# A minibinder against RNA pyrophosphohydrolase

The target was RNA pyrophosphohydrolase from Alphaproteobacteria.

Target sequence: MADARGTRDHETAPDTETAAGAALPYRRGVGVMLTNPAGRVFVAQRIDVQAEAWQMPQGGIDPGEDPLETAWRELEEETGVPPHLTEVIDETPGWLRYDLPADLRGRLWHGRYRGQEQKWFLMRFLGRDADVNLETDHPEFSAWRWVPPEHLVDLIIPFKRGLYAQVLDAFTPTLRRLAAADA

Starting binder: VSKEKIKEAFEKFEKFAKRQGGADPSLIKKYRELREEATSEETLTTINYLGYEEVKDLRREKELKKKKKR

Modelled complex:
């Protein structure tokens, strides 16, 4: 236990203090790549944000919550798709990270986080388009569509492109096997 | 970055924050200041994108406090 309580502890060496921002935790979250039988993936546009904010469902992990439970909760809260209309077929082997933009890091979340780390799940959609309902209790998305996976990096807001490339790298082998099985 | 684009970006953020059930004055002030400092449309969009996530966190924190009440 040497986190924030360590503010009364100045044992850290000076040069590692320039890396003290590197000692900050990452905000933990999850993401869902939801794929349909045609091999396309679900993306949605943030409500009140212009078209360049297309994204896959994602959200933060509550204290003590399991990542898969979080992924099911976030997917349903954001898209109306319940867990029984999904089949988990892959997950990233670890946490995929990105740092917050340097000029914003101290301004967001009261400076608590260096960046975000996310575990991603590839889920097969077992429902129909009519099962998607963006008019949830706390609407986050205004529009949605199925897109080819190779388009994802160009659709996401630029600062997350590296993250999405990592997600694609992790899931492309499985997506290719699914495409071959459905042919 | 024009004053009109800054105003538009902030109005979109404020509308979202109200829908999430949290228009915390200090959060609103922080994000107004961040937008006024932005020098590009990409930065304004980034601030909105990340700000939406912070607003959602605050809503979740309030919901979790209600559950601890039993």
């Amino acid at each position: 236990m040497a986190d924030a309580r360590g503010t009364r502890d100045h044992e850290t060496a000076p040069d590692t203090e320039t890396a003290a921002g590197a000692a900050l935790p990452y905000r933990r979250g999850v993401g869902v790549m939801l794929t349909n039988p045609a091999g396309r993936v679900f993306v949605a546009q943030r409500i009140d944000v212009q078209a360049e904010a297309w994204q896959m469902p994602q959200g933060g992990i509550d204290p003590g919550e399991d990542p898969l439970e979080t992924a099911w909760r976030e997917l349903e809260e954001e898209t109306g798709v319940p867990p029984h209309l999904t089949e988990v077929i892959d997950e990233t082997p670890g946490w995929l990270r990105y740092d917050l933009p340097a000029d914003l890091r101290g301004r967001l979340w009261h400076g608590r986080y260096r960046g975000q780390e996310q575990k991603w799940f590839l889920m097969r959609f077992l429902g129909r388009d009519a099962d998607v309902n963006l008019e949830t209790d706390h609407p986050e998305f205004s529009a949605w569509r199925w897109v080819p996976p190779e388009h994802l990096v160009d659709l996401i807001i630029p600062f997350k492109r590296g993250l999405y490339a990592q997600v694609l790298d992790a899931f492309t082998p499985t997506l290719r096997r699914l495409a071959a099985a459905d042919a | 970055v024009s004053k009109e684009k800054i105003k538009e970006a902030f109005e979109k953020f404020e509308k979202f924050a109200k829908r999430q059930g949290g228009a915390d004055p200090s959060l609103i002030k922080k994000y107004r200041e961040l937008r006024e400092e932005a020098t590009s449309e990409e930065t304004l969009t980034t601030i909105n994108y990340l700000g939406y996530e912070e607003v959602k966190d605050l809503r979740r924190e309030k919901e979790l406090k209600k559950k601890k009440k039993r």

Every structure and binding effect described here came from computation, with nothing measured.

## Helix 3 and the target's Asp48 loop

Round 1 mutated the binder's Thr46 to Leu, Tyr52 to Thr and Arg59 to Asn, and predicted binding held level, so the starting design remained the baseline. Leu46 added the target's Leu104 to an existing contact with Phe159, and Thr52 hydrogen-bonded to its Arg46 and Asp48. Asn59 let go of the target's His138. These changes may have been minor, or may have cancelled.

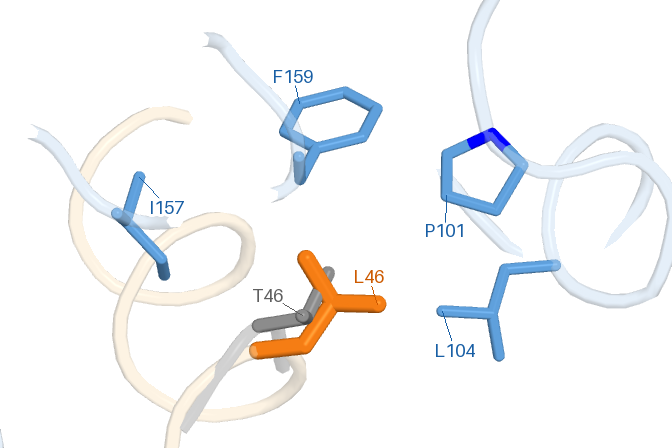
Thr46 to Leu near Leu104 and Phe159, with the old side chain gray, the new one orange and target residues blue. Dashes in these pictures mark polar contacts in a single prediction; the description keeps to bonds found in a majority of the models.

Round 2 took Lys12 to Arg, Lys15 to Arg and Tyr31 to Phe, with no real predicted change. Arg12 stayed against the target's Asp48 and reached Gln50, while Arg15 only grazed Asp48. Phe31 rested on the target's Leu108 as tyrosine had, suggesting the hydroxyl mattered little.

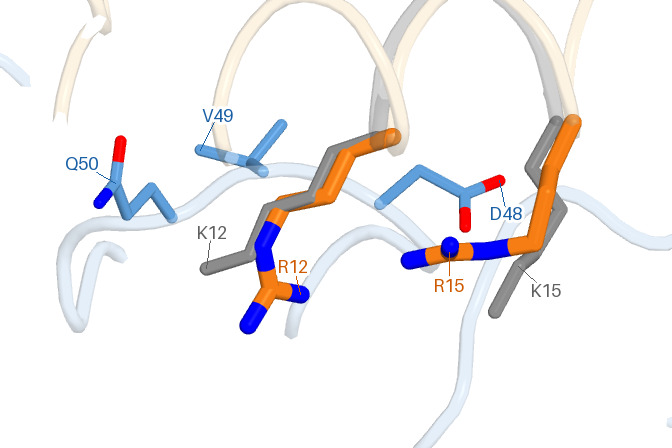
Lys12 to Arg and Lys15 to Arg beside the target's Asp48, Val49 and Gln50.

## Around Trp109 and the acidic patch

In round 3, Lys12 to Phe and Glu54 to Lys gave a predicted loss. Phe12 still met the target's Asp48, but without a complementary charge. Lys54 stayed against the target's Trp109 yet lost the hydrogen bond to its backbone. Nearby, the binder's Glu53 lost its salt bridge to Lys160, and Asp57 its hydrogen bond to Trp109.

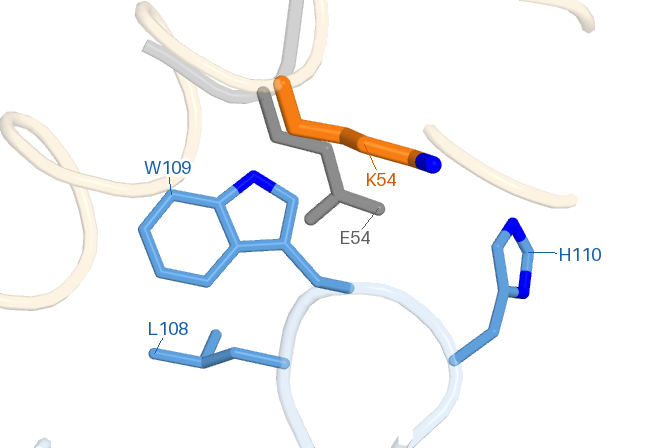
Glu54 to Lys beside the target's Leu108, Trp109 and His110.

Round 4 combined Leu34 to Tyr, Arg59 to Asn and Arg60 to Asp, and the predicted loss was large. Arg60 had formed salt bridges with the target's Asp62 and Glu77, whereas Asp60 put negative charge near Asp62 and Glu74. That repulsion seemed the likeliest cause, since Asn59 had appeared harmlessly in round 1 and Tyr34 added a hydrogen bond to the target's Arg107 backbone.

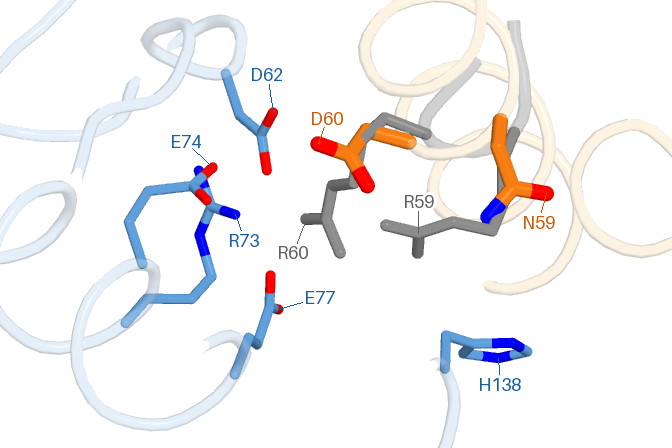
Arg60 to Asp and Arg59 to Asn, with the target's Asp62, Glu74, Glu77 and His138.

Round 5 changed Glu54 to Leu and Lys56 to Gln, for a predicted loss. Leu54 touched the target's Trp109 but could not hydrogen-bond through its side chain. Lys56 had paired with the target's Glu74, Glu78 and Glu140; neutral glutamine gave up those salt bridges and merely brushed His138 and Glu140.

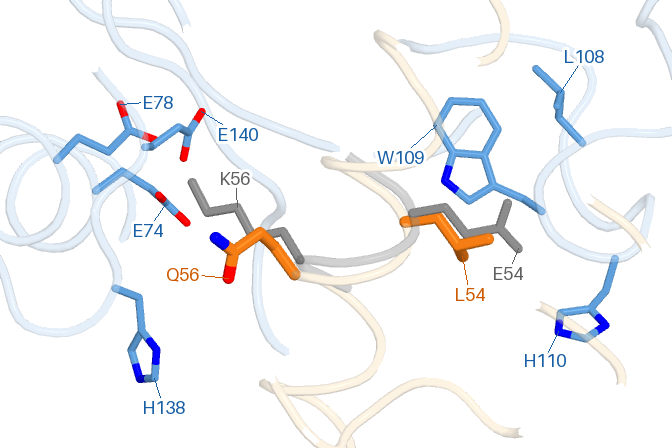
Lys56 to Gln and Glu54 to Leu, with the target's Glu74, Glu78, Glu140 and Trp109.

Gly22 to Ala and Glu54 to Met, in round 6, left the prediction about where it was. Binder position 22 stayed clear of the target. Met54 also lacked the backbone hydrogen bond, but lay across the target's Leu108 and Trp109. That bond therefore looked replaceable, which pointed toward Lys56 as the costlier mutation site in round 5.

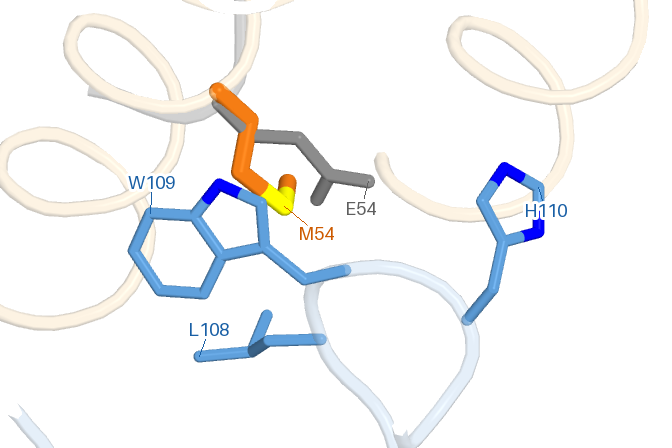
Glu54 to Met beside the target's Leu108 and Trp109.

## The Phe159 surface and the Arg107 loop

Round 7 mutated Tyr49 to Ala and Tyr52 to His, producing a predicted gain and a new baseline. Tyr49 had contacted the target's Arg46, Gln55, Ile157 and Phe159; alanine kept only Phe159. Position 52 traded the target's Arg46 for Asp48, and the binder's Leu50 reached Pro101. Smaller side chains may have let helix 3 settle better, though the contacts did not explain the gain or separate the two mutations.

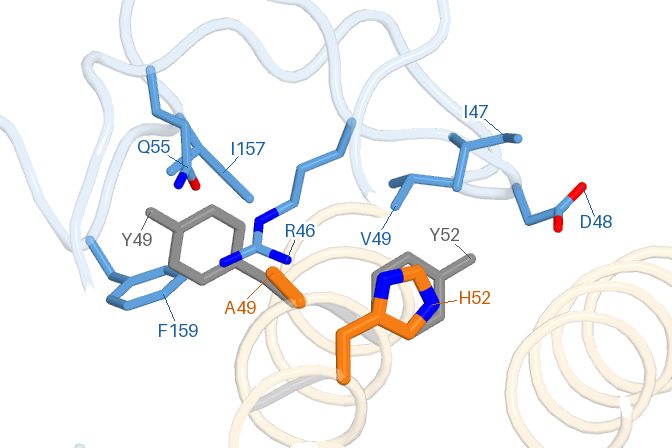
Tyr49 to Ala and Tyr52 to His, with the target's Arg46, Asp48, Ile157 and Phe159.

Round 8 tried Lys30 to Arg and Leu50 to Phe, a predicted draw, and neither was kept. Arg30 preserved the hydrogen bond to the target's Arg107 backbone and added one to His110. Phe50 retained leucine's hydrophobic partners on the target, Leu100, Pro101, Leu108 and Phe159, and extended to Tyr98 and Trp109, without evident benefit.

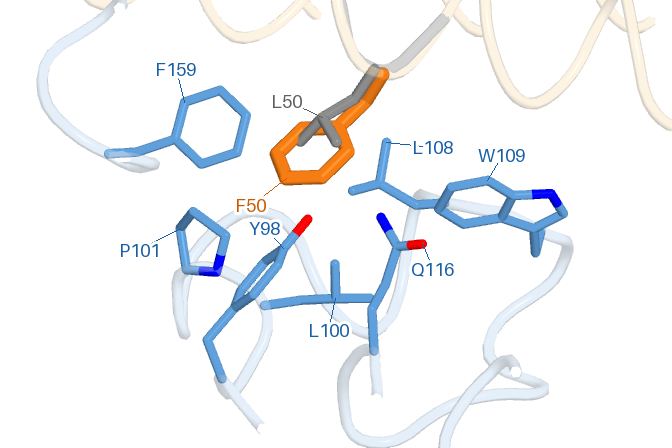
Leu50 to Phe among the target's Tyr98, Leu100, Leu108, Trp109 and Phe159.

Round 9 brought Ser26 to Glu, Lys30 to Arg and Glu33 to Arg, all in helix 2. A predicted gain followed, and all three joined the baseline. Arg30 again bonded to the target's Arg107 backbone and His110, while Glu26 just reached His110 and position 33 still only skimmed Arg107. Arg30 made the clearest new contact, but after round 8 it could not take sole credit.

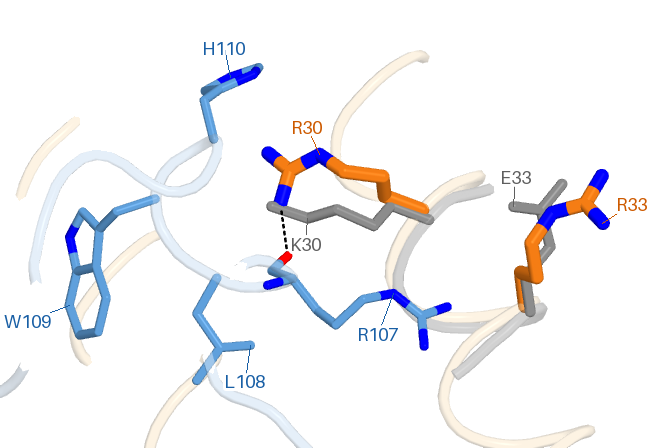
Lys30 to Arg and Glu33 to Arg along the target's loop from Arg107 to His110.

## Charged contacts and the interface rim

For Glu26 to Asp and Lys56 to Arg, round 10 predicted neither gain nor loss. Asp26 hydrogen-bonded to the target's His110. Arg56 kept lysine's salt bridges and added the target's Glu77, suggesting that either positive side chain suited this acidic patch.

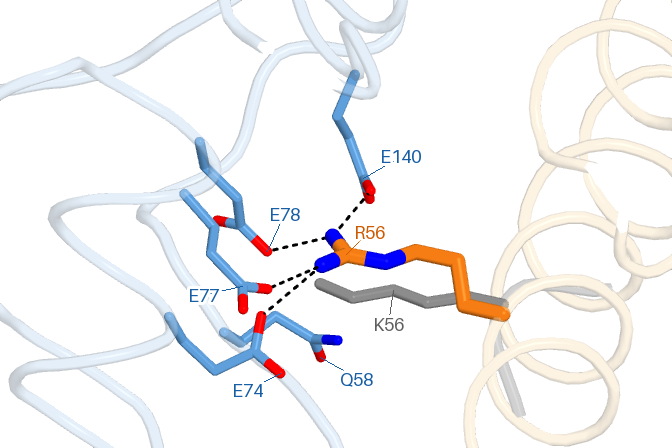
Lys56 to Arg facing the target's Glu74, Glu77, Glu78 and Glu140.

Round 11 paired Asn48 to His with Arg59 to Leu and ended in a predicted loss. The binder's His48 pressed against the target's Asp48, which asparagine had only grazed, and Leu59 lost the target's His138. In helix 1, Lys12 and Lys15 stopped resting on Asp48, and Phe16 left the target's Ile47. Crowding at that loop was one possible cause.

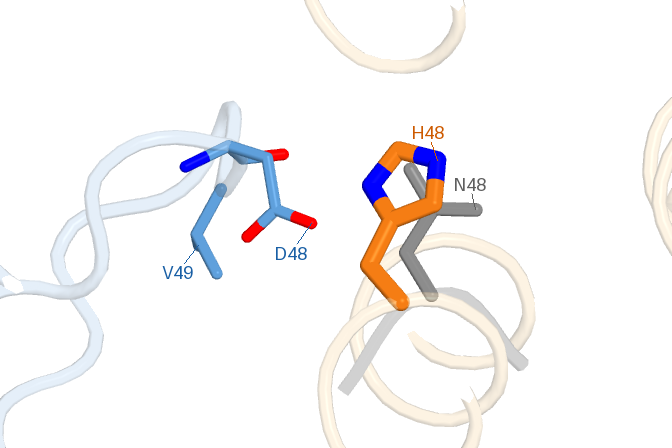
The binder's Asn48 to His beside the target's Asp48 and Val49.

In round 12, Glu37 to Trp and Asn48 to His made little predicted difference. Trp37 replaced a salt bridge to the target's Arg107 with packing against Arg107 and Asp103. This time His48 made no lasting target contact, so the histidine was not necessarily harmful, and round 11 remained ambiguous.

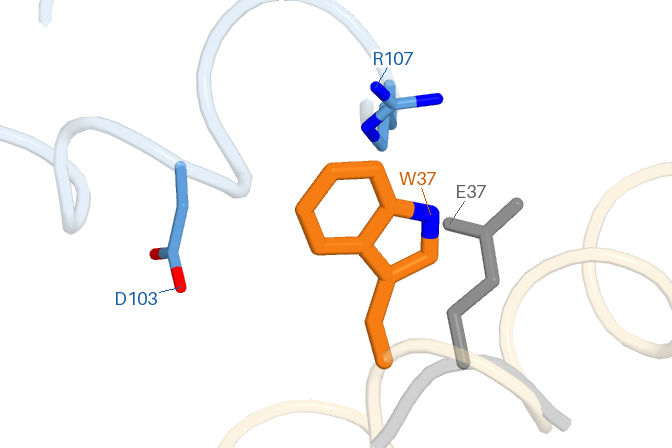
Glu37 to Trp beside the target's Asp103 and Arg107.

Round 13 mutated Lys15 to Met and Glu54 to Lys, and predicted binding suffered a large loss. In this baseline, the binder's Lys15 and Arg19 both formed salt bridges with the target's Asp48, and both disappeared. Lys54 again lost the bond to the Trp109 backbone, and sat near the target's positive Arg112. Since methionine had been tolerated at position 54, lysine's charge was a plausible contributor.

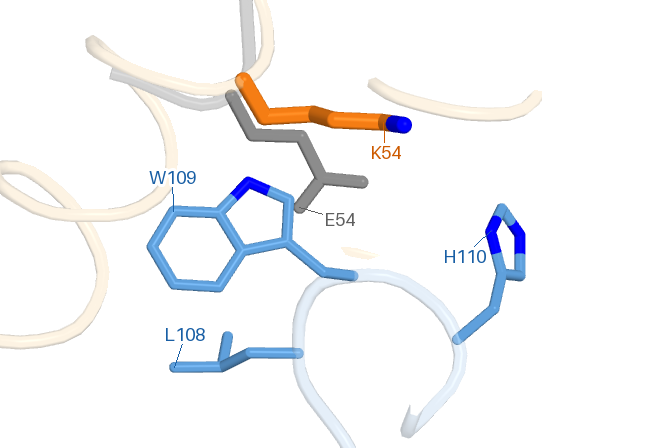
Glu54 to Lys next to the target's Trp109 and His110.

Round 14, with Arg33 to Glu and His52 to Lys, left predicted binding essentially unchanged. Position 33 remained marginal to the target's Arg107 with either charge, hinting that it had added little in round 9. Lys52 hydrogen-bonded to the backbone of the target's Ile47 and Asp48, but the binder's Glu53 lost a salt bridge to Arg46, perhaps offsetting this.

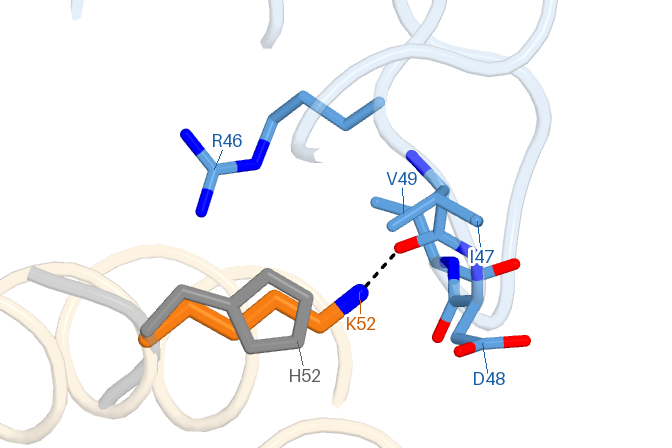
His52 to Lys beside the target's Arg46, Ile47 and Asp48.

## The middle of helix 3 and its neighbors

Gln20 to Ser, Leu50 to Tyr and Arg60 to Tyr came together in round 15, with a large predicted loss. The binder shifted on the target, and Ser20 dropped faint contacts with His138 and Pro139. Tyr50 reached the same target residues as Phe50 had, but brought a polar hydroxyl among them. Tyr60 gave up the salt bridges to the target's Asp62 and Glu77, echoing round 4, though neither tyrosine was tested alone.

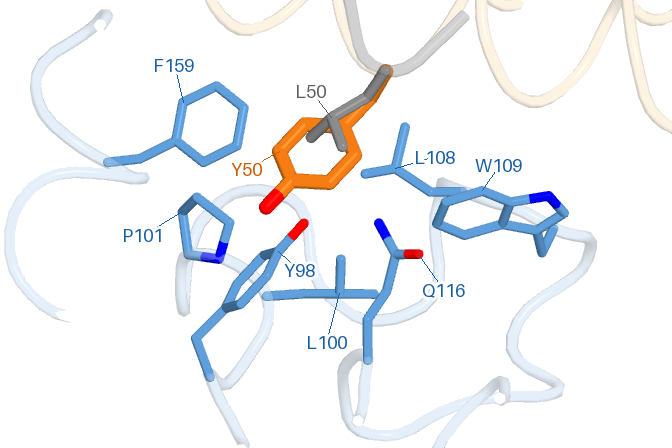
Leu50 to Tyr among the target's Tyr98, Leu100, Leu108, Trp109 and Phe159.

Round 16 took Arg19 to Glu and Glu53 to Ile, giving a predicted loss. Glu19 lost the salt bridge to the target's Asp48. Glu53 had paired with the target's Arg27, Arg46 and Lys160 and hydrogen-bonded to Gln116. Isoleucine only leaned on Arg27 and Trp109, which probably left that positive cluster poorly compensated.

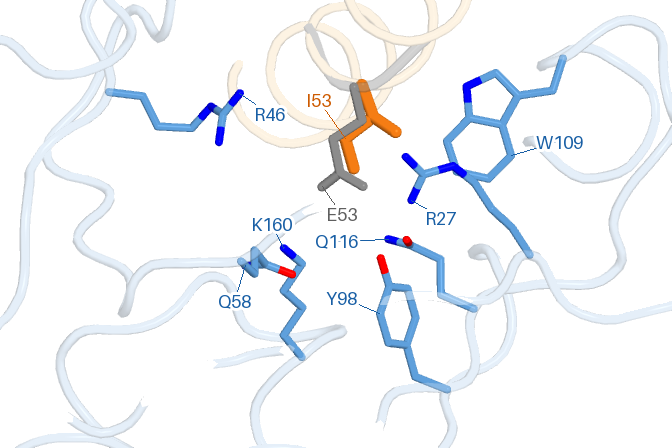
Glu53 to Ile, with the target's Arg27, Arg46, Trp109, Gln116 and Lys160.

Round 17 combined Leu50 to Phe with Glu53 to Ile, and the predicted loss was large. The binder could not be placed reliably, so no new contacts could be read. Because Phe50 had been tolerated in round 8, removing Glu53's charge was the stronger suspect, possibly compounded by the nearby ring.

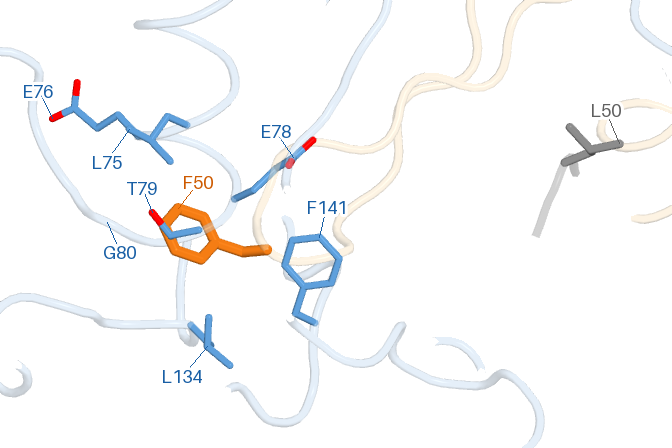
Leu50 to Phe, with the variant overlaid on the earlier design's pose and the target's Leu75, Glu78, Leu134 and Phe141 among the residues drawn.

## What the target asked of a binder

The best design was the round 9 baseline, carrying Tyr49 to Ala, Tyr52 to His, Ser26 to Glu, Lys30 to Arg and Glu33 to Arg. It showed a predicted gain over the start, with a confidently modelled interface.

Final binder: VSKEKIKEAFEKFEKFAKRQGGADPELIKRYRRLREEATSEETLTTINALGHEEVKDLRREKELKKKKKR

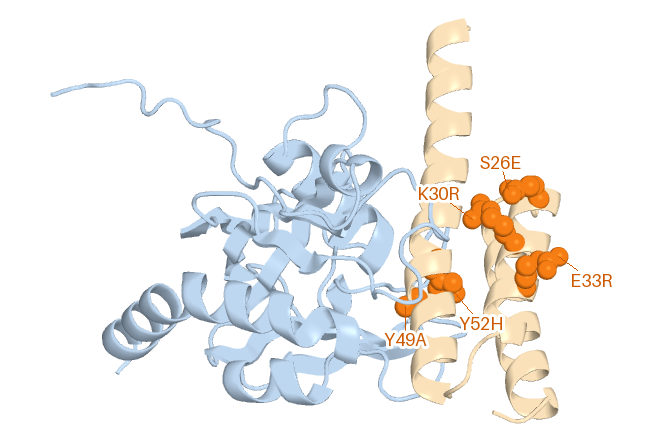
The final complex, with the target pale blue, the binder pale orange and side chains differing from the start as orange spheres.

Mutations always came in groups, so lessons about single positions remained inferences. The predictions favored matched charges along binder helix 3: Glu53 and Asp57 toward the target's Arg27 region, lysine or arginine at 56 toward Glu74, Glu78 and Glu140, and Arg60 toward Asp62 and Glu77. Between the helix's start and these charges, they favored leucine or phenylalanine at 50, against the target's Leu100, Leu108 and Phe159, with small Ala49 and His52 or Lys52 nearby.

On the flanks, the favored design set Lys15 and Arg19 against the target's Asp48, and Arg30 against its Arg107 backbone and His110. Binder positions 33 and 37 looked permissive, and 54 accepted glutamate or methionine. The predictions argued against lysine at 54, against stripping positive charge from helix 1 near Asp48, and above all against removing the charges at 53, 56 and 60.